# Side-chain replacements in a nanobody designed against a UPF0395 family protein

The target is a UPF0395 family protein from Halobacteria.

Target sequence: MPSRDFSGREVVKALTKNRFLIVDRTGSHVKLRYEHPTNDEDIRVVSVPMHDRIDTGTLRSIAEQSGARDFDAFCAWIDRHR

Starting nanobody, numbered sequentially along the chain: EVQLVESGGGLVQPGGSLRLSCAASGFTDGEYPMGWFRQAPGQEREFVAWIYSDDGSTYYSDSAKGRFTISRDNAKNTVYLQMNSLKPEDTGVYFCAKYDLGSDDSDDDMSWGQGTQVTVSS

All structures and binding changes described here are computed predictions, not measurements.

## 1. S103->R

With S103->R, the binder is expected to bind far less tightly than the starting design. S103, in the binder's CDR3, makes no persistent contact with the target, yet the arginine variant has no reliably predicted binding pose. The contacts do not explain this, although a long, positively charged side chain may be poorly tolerated near target K13. Serine is retained.

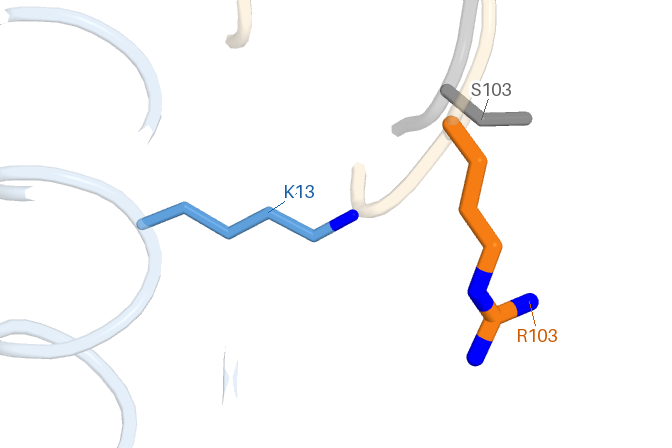
S103->R beside target K13, with the old side chain in gray, the new one in orange and the target residue in blue. The close-ups each come from a single predicted structure, whose polar contacts are dashed; some don't hold up in repeat predictions, and the text doesn't count them.

## 2. Y52->W

The Y52->W variant is predicted to bind much less strongly than the starting design, which remains the best design so far. In the binder's CDR2, Y52 rests against target R19 and L21 and hydrogen-bonds to the R19 backbone. With tryptophan, the binder cannot be placed on the target with confidence. Aromatic character alone appears insufficient, perhaps because the larger indole fits this site poorly and lacks the tyrosine hydroxyl.

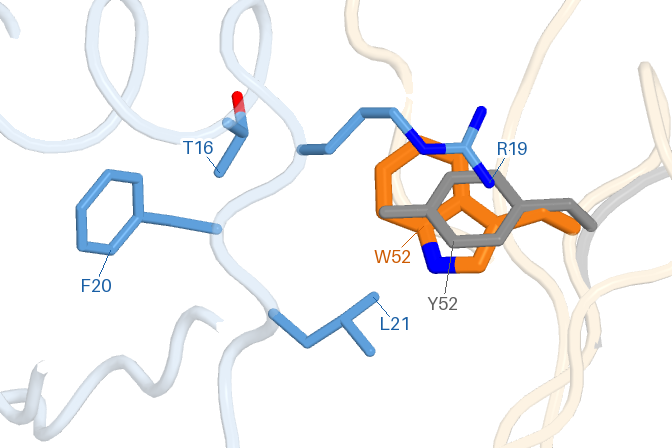
Y52->W superimposed on the earlier pose, with target T16, R19, F20 and L21.

## 3. Y59->D

When Y59->D is modeled, the complex is greatly destabilized. Binder Y59, in CDR2, lies across L21, V23 and R33 on the target's strands and forms a hydrogen bond with R33. The aspartate variant yields no dependable pose. A carboxylate could in principle pair with that arginine, but it probably cannot replace a ring that also covers the neighboring nonpolar side chains. Tyrosine stays.

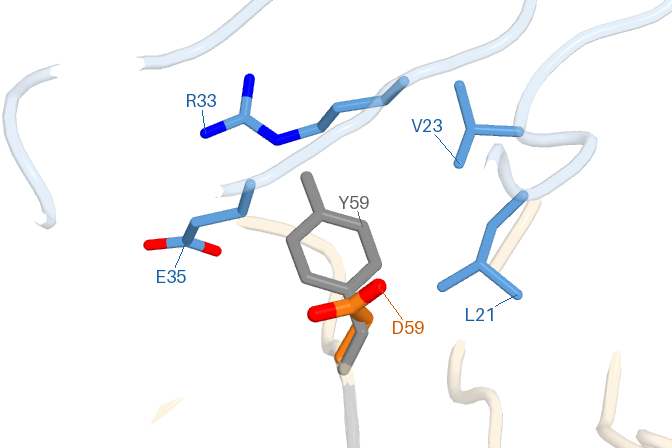
Y59->D overlaid on the earlier pose, with target L21, V23, R33 and E35.

## 4. L101->F

With L101->F, the binder is predicted to outperform the best design so far. In the binder's CDR3, L101 sits against the helical target residues R9, V12, K13 and T16. Phenylalanine keeps the packing with V12, K13 and T16, though not with R9 in this model. Elsewhere, binder Y52 loses its hydrogen bond to the target R19 backbone, binder D108 its backbone hydrogen bond to target R9, and binder W112 its contact with target R25.

The improvement is therefore not explained by new partners. A broad ring may simply cover target V12 and the aliphatic parts of K13 and T16 better than leucine does. F101 is carried forward.

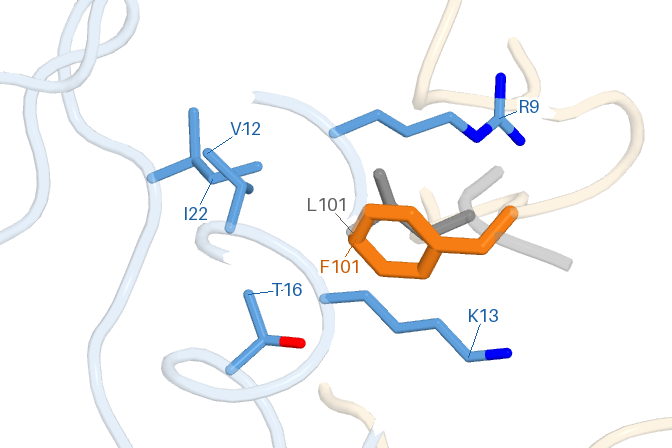
L101->F with target R9, V12, K13, T16 and I22.

## 5. Y59->W

Per the model, Y59->W probably impairs recognition of the target severely relative to the best design so far. Binder Y59 contacts target L21, V23 and R33 and hydrogen-bonds to R33, whereas tryptophan leaves the binding geometry uncertain. Since aspartate also fares badly, the site seems to favor the particular size and hydroxyl of tyrosine. The replacement is dropped.

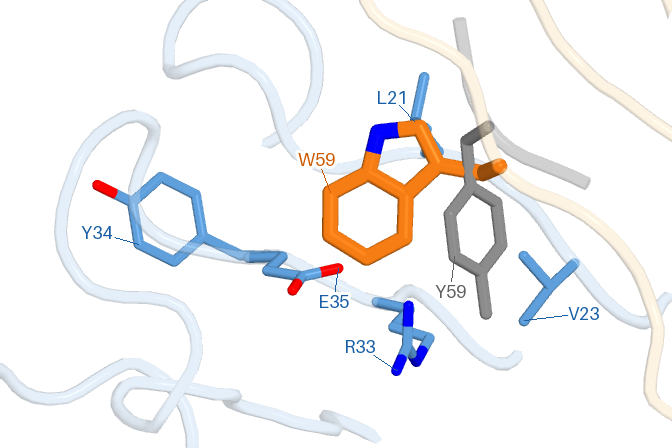
Y59->W with target L21, V23, R33, Y34 and E35.

## 6. D109->W

Relative to the best design so far, D109->W is predicted to strongly disfavor complex formation. Binder D109, in CDR3, forms a salt bridge with target R25. Tryptophan exchanges this for packing against target R9, I22, R25, V30 and M50. Binder Y52 regains its hydrogen bond to the target R19 backbone, while binder Y32 loses contact with target T16.

Reaching more of the target is thus no guarantee of a better design. The rigid indole may be too bulky to settle well enough to repay the lost charge pair, and it is not kept.

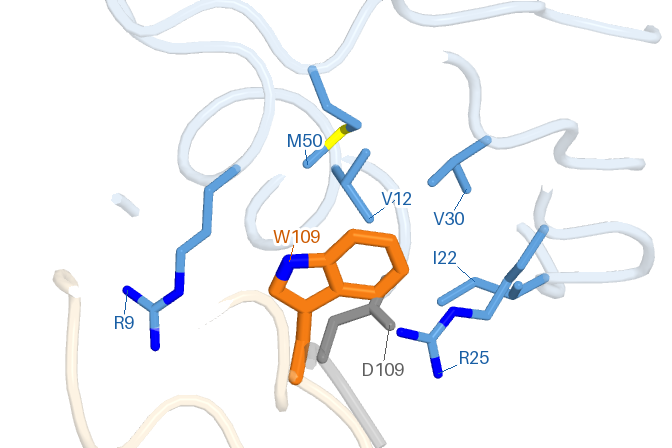
D109->W with target R9, V12, I22, R25, V30 and M50.

## 7. Y99->G

With Y99->G, the binder is expected to bind much less tightly than the best design so far. Y99, in the binder's CDR3, touches both T16 on a target helix and I22 on a target strand, and it hydrogen-bonds to the backbone of target F20 and I22. No trustworthy pose emerges for glycine. Removing the side chain presumably costs both packing and polar anchoring, and it may also loosen the loop. Y99 is retained.

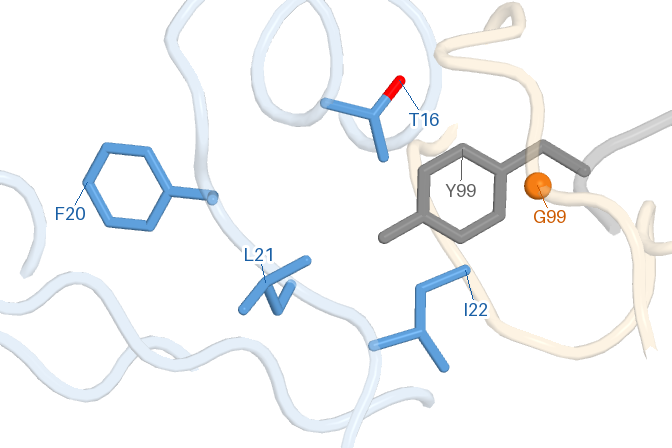
Y99->G superimposed on the earlier pose, with target T16, F20, L21 and I22.

## 8. D109->L

The D109->L variant is computed to bind more strongly than the best design so far. Leucine gives up the aspartate's salt bridge with target R25 and settles against target I22, V30 and M50, all nonpolar. Binder D107 takes over the pairing with R25, while binder framework residue E44 loses contact with target T26.

Tryptophan reaches the same nonpolar residues with the opposite result, so hydrophobicity alone does not account for the gain. The smaller, more flexible leucine plausibly fits the patch while leaving the arginine accessible to another acidic residue. L109 is carried forward with F101.

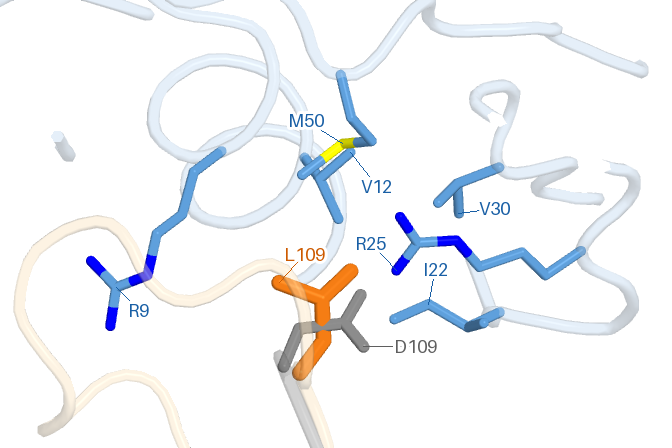
D109->L with target R9, V12, I22, R25, V30 and M50.

## 9. P33->V

When P33->V is modeled, the complex is far less stable than that of the best design so far. P33, in the binder's CDR1, leans on target L21, and the valine variant has no well-defined placement. Valine is nonpolar and similar in size, which suggests that proline contributes through its ring shape or its restraint of the backbone. Proline is kept.

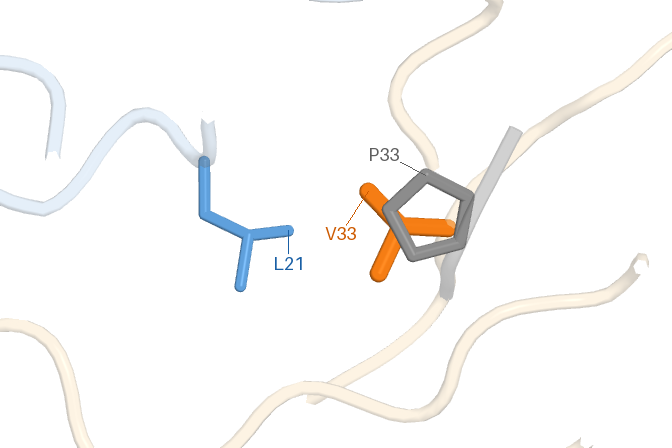
P33->V overlaid on the earlier pose, with target L21.

## 10. P33->Q

With P33->Q, the binder is predicted to underperform the best design so far by a wide margin. Glutamine loses the proline's contact with target L21 and only grazes target T16. Binder F47 now meets L21, and binder Y52 hydrogen-bonds to the target R19 backbone. However, binder Y32 leaves target T16 and K17, and binder W50 loses its hydrogen bond to the target I22 backbone. Together with the valine result, this suggests that proline helps hold the surrounding interface in place. It is again retained.

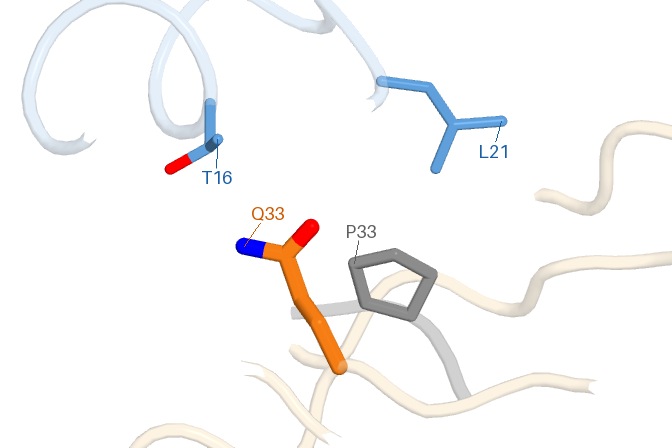
P33->Q with target T16 and L21.

## 11. Y52->S

Per the model, Y52->S probably weakens recognition greatly. In the best design so far, binder Y52 packs against target R19 and L21 without hydrogen-bonding to the R19 backbone. With serine, the arrangement of the complex is unresolved. Serine preserves a hydroxyl but has neither the reach nor the flat surface of tyrosine, so lost packing is a likely cause. The replacement is discarded.

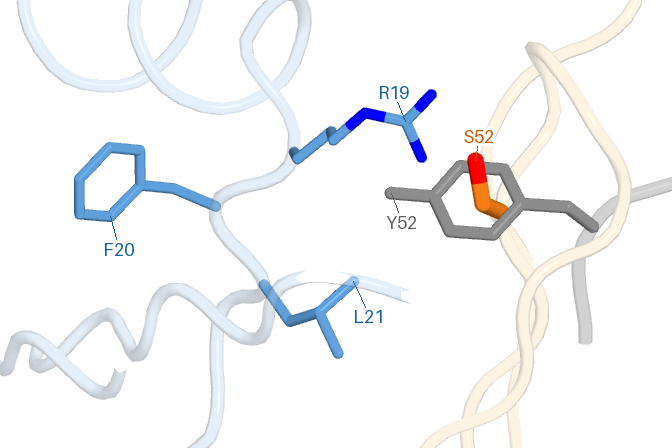
Y52->S with target R19, F20 and L21.

## 12. Y99->D

Relative to the best design so far, Y99->D seems in the model to sharply disfavor complex formation. Binder Y99 here contacts target T16 and I22 and hydrogen-bonds to the I22 backbone, while the aspartate variant cannot be positioned reliably. Like glycine, aspartate probably fails to span the gap between helix and strand, and burying its charge beside an isoleucine could add a further cost. Tyrosine stays.

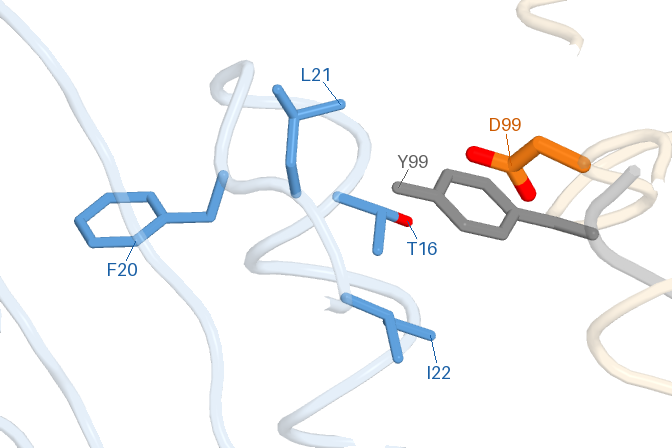
Y99->D superimposed on the earlier pose, with target T16, F20, L21 and I22.

## 13. F101->E

With F101->E, the binder is expected to bind far less tightly than the best design so far. Binder F101 covers target V12, K13 and T16, and its backbone hydrogen-bonds to target R9. Glutamate keeps only the K13 contact and adds a salt bridge with target K17. Binder Y32 and L109 also lose their packing with target T16 and I22, respectively. Binder D108 replaces D107 as the partner of target R25, and binder Y52 regains its bond to the target R19 backbone.

Although this part of the target is rich in positive charge, a new salt bridge apparently cannot make up for the lost nonpolar coverage. F101 is retained.

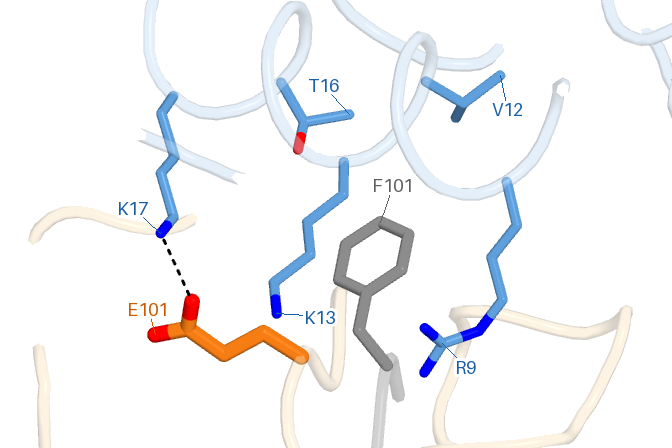
F101->E with target R9, V12, K13, T16 and K17.

## 14. Y52->D

The Y52->D variant is predicted to bind much less strongly than the best design so far. The binder loses the ring that lies against target R19 and L21, and no credible pose is obtained. Aspartate complements the arginine in charge but, like serine, is probably too short and polar to reproduce the packing. It also adds negative charge close to binder D54 and D55. The replacement is not kept.

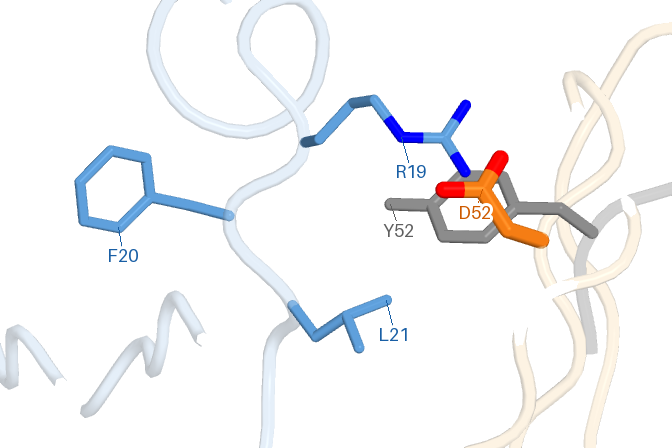
Y52->D overlaid on the earlier pose, with target R19, F20 and L21.

## 15. D29->F

When D29->F is modeled, the complex is stabilized relative to the best design so far. Neither aspartate nor phenylalanine at this binder CDR1 position makes lasting contact with the target. Elsewhere, binder Y52 and Y99 gain hydrogen bonds to the backbone of target R19 and F20, respectively. Binder Y32 loses its packing with target T16 and K17, and binder S57 its hydrogen bond to target R19.

The effect may be indirect, through a change in loop conformation, but the contacts do not establish a cause. F29 is carried forward with F101 and L109.

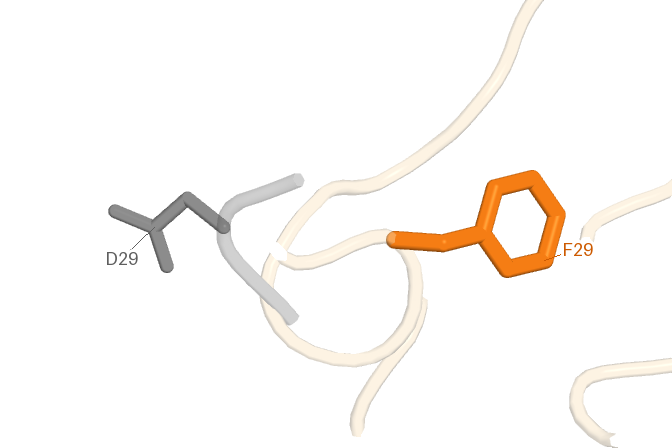
D29->F, with the previous binder laid onto the new pose and no target residue near enough to draw.

## 16. W50->L

With W50->L, the binder is predicted to fall far short of the best design so far. W50, in the binder's CDR2, rests on target L21 and hydrogen-bonds to the target I22 backbone. Leucine keeps the L21 contact but has no side-chain donor, and the hydrogen bond disappears as the binder shifts on the target. Binder Y99 moves from target T16 to L21 and loses its bond to the target F20 backbone. Binder F101 leaves target V12, and binder L109 meets target K13.

The indole therefore appears to set the alignment of the interface as well as contribute packing. Tryptophan is retained.

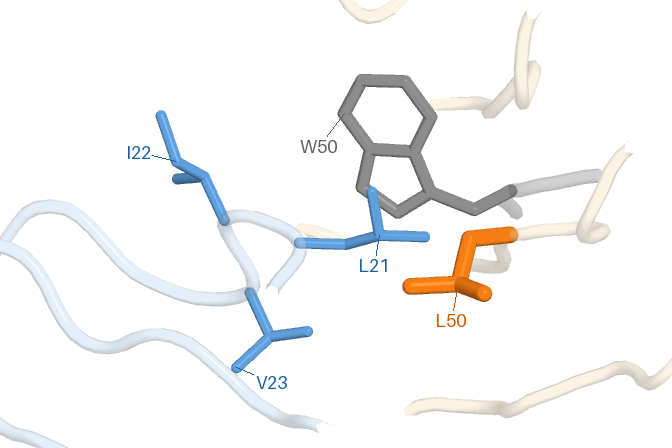
W50->L with target L21, I22 and V23.

## 17. Y52->N

Per the model, Y52->N probably causes a large loss of recognition compared with the best design so far. Binder Y52 packs against target R19 and L21 and bonds to the R19 backbone, whereas the asparagine variant has no confidently assigned pose. An amide can form hydrogen bonds but offers little nonpolar surface. Alongside tryptophan, serine and aspartate, this result points to a specific fit for tyrosine, which is kept.

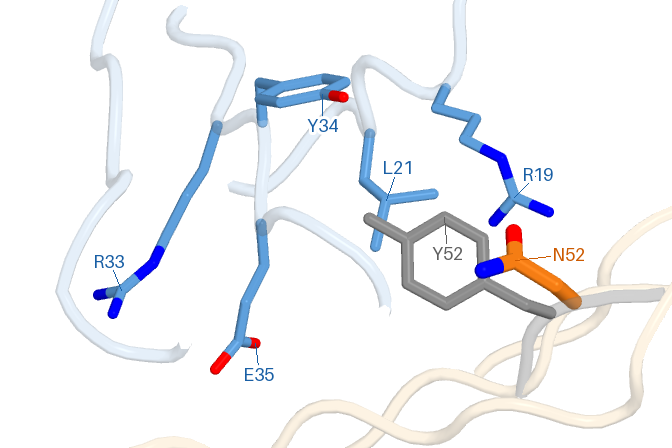
Y52->N with target R19, L21, R33, Y34 and E35.

## 18. S53->A

Relative to the best design so far, S53->A is predicted to leave complex formation essentially unaffected. Neither serine nor alanine at this binder CDR2 position engages the target consistently. The hydroxyl appears dispensable, even directly beside the sensitive binder Y52. With no clear gain, serine is retained.

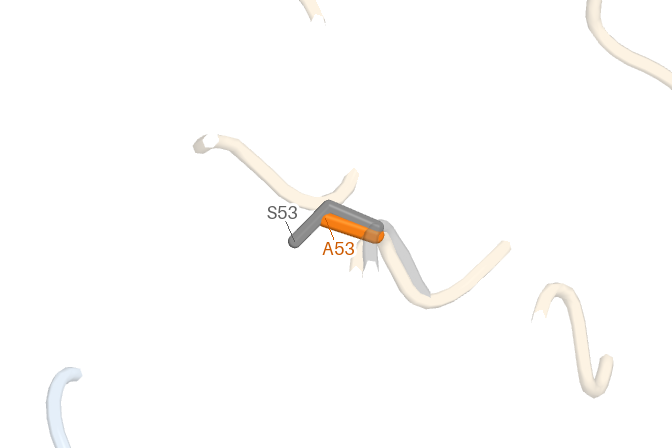
S53->A, with no target residue near enough to draw.

## Final design and the preferences of the target

The best design overall carries D29->F/L101->F/D109->L. It is predicted to bind far better than the starting design, and its interface is modeled with confidence.

Final sequence: EVQLVESGGGLVQPGGSLRLSCAASGFTFGEYPMGWFRQAPGQEREFVAWIYSDDGSTYYSDSAKGRFTISRDNAKNTVYLQMNSLKPEDTGVYFCAKYDFGSDDSDDLMSWGQGTQVTVSS

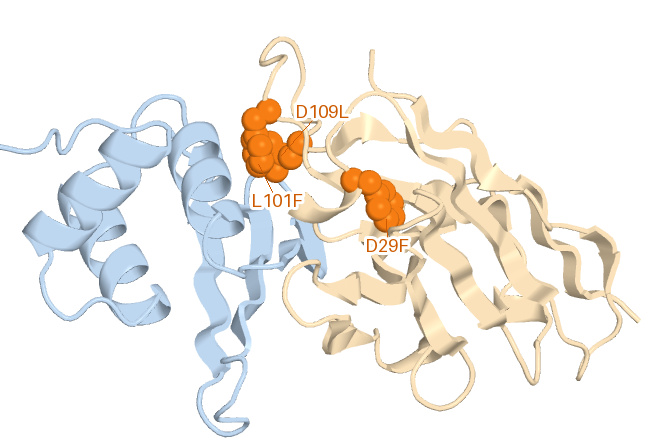
The whole final complex, with the target in pale blue, the binder in pale orange and the side chains of D29->F/L101->F/D109->L as orange spheres.

The predictions favor a binder that surrounds the target segment from R19 to V23 with closely fitting rings and hydrogen-bonds to its backbone. Binder P33, W50 and Y52 gather around target L21, binder F47 and Y59 cover target V23, and binder Y99 bridges target T16 and I22. The favored side chains are proline at binder position 33, tryptophan at 50 and tyrosine at 52, 59 and 99.

In the binder's CDR3, the predictions favor nonpolar residues matched in size to their sites: phenylalanine at 101 against the target helix, and leucine at 109 against target I22, V30 and M50. Acidic residues accompany this packing, with binder D54 and D55 pairing with target R19 and binder D107 with target R25, although none of these is tested by replacement. Phenylalanine is also favored at binder position 29, without steady target contact, while 53 accepts serine or alanine.

The predictions argue against exchanging the binder's interface rings for small or acidic side chains, even beside a target arginine or lysine. They also disfavor tryptophan at binder positions 52, 59 and 109, valine or glutamine at 33, leucine at 50 and arginine at 103.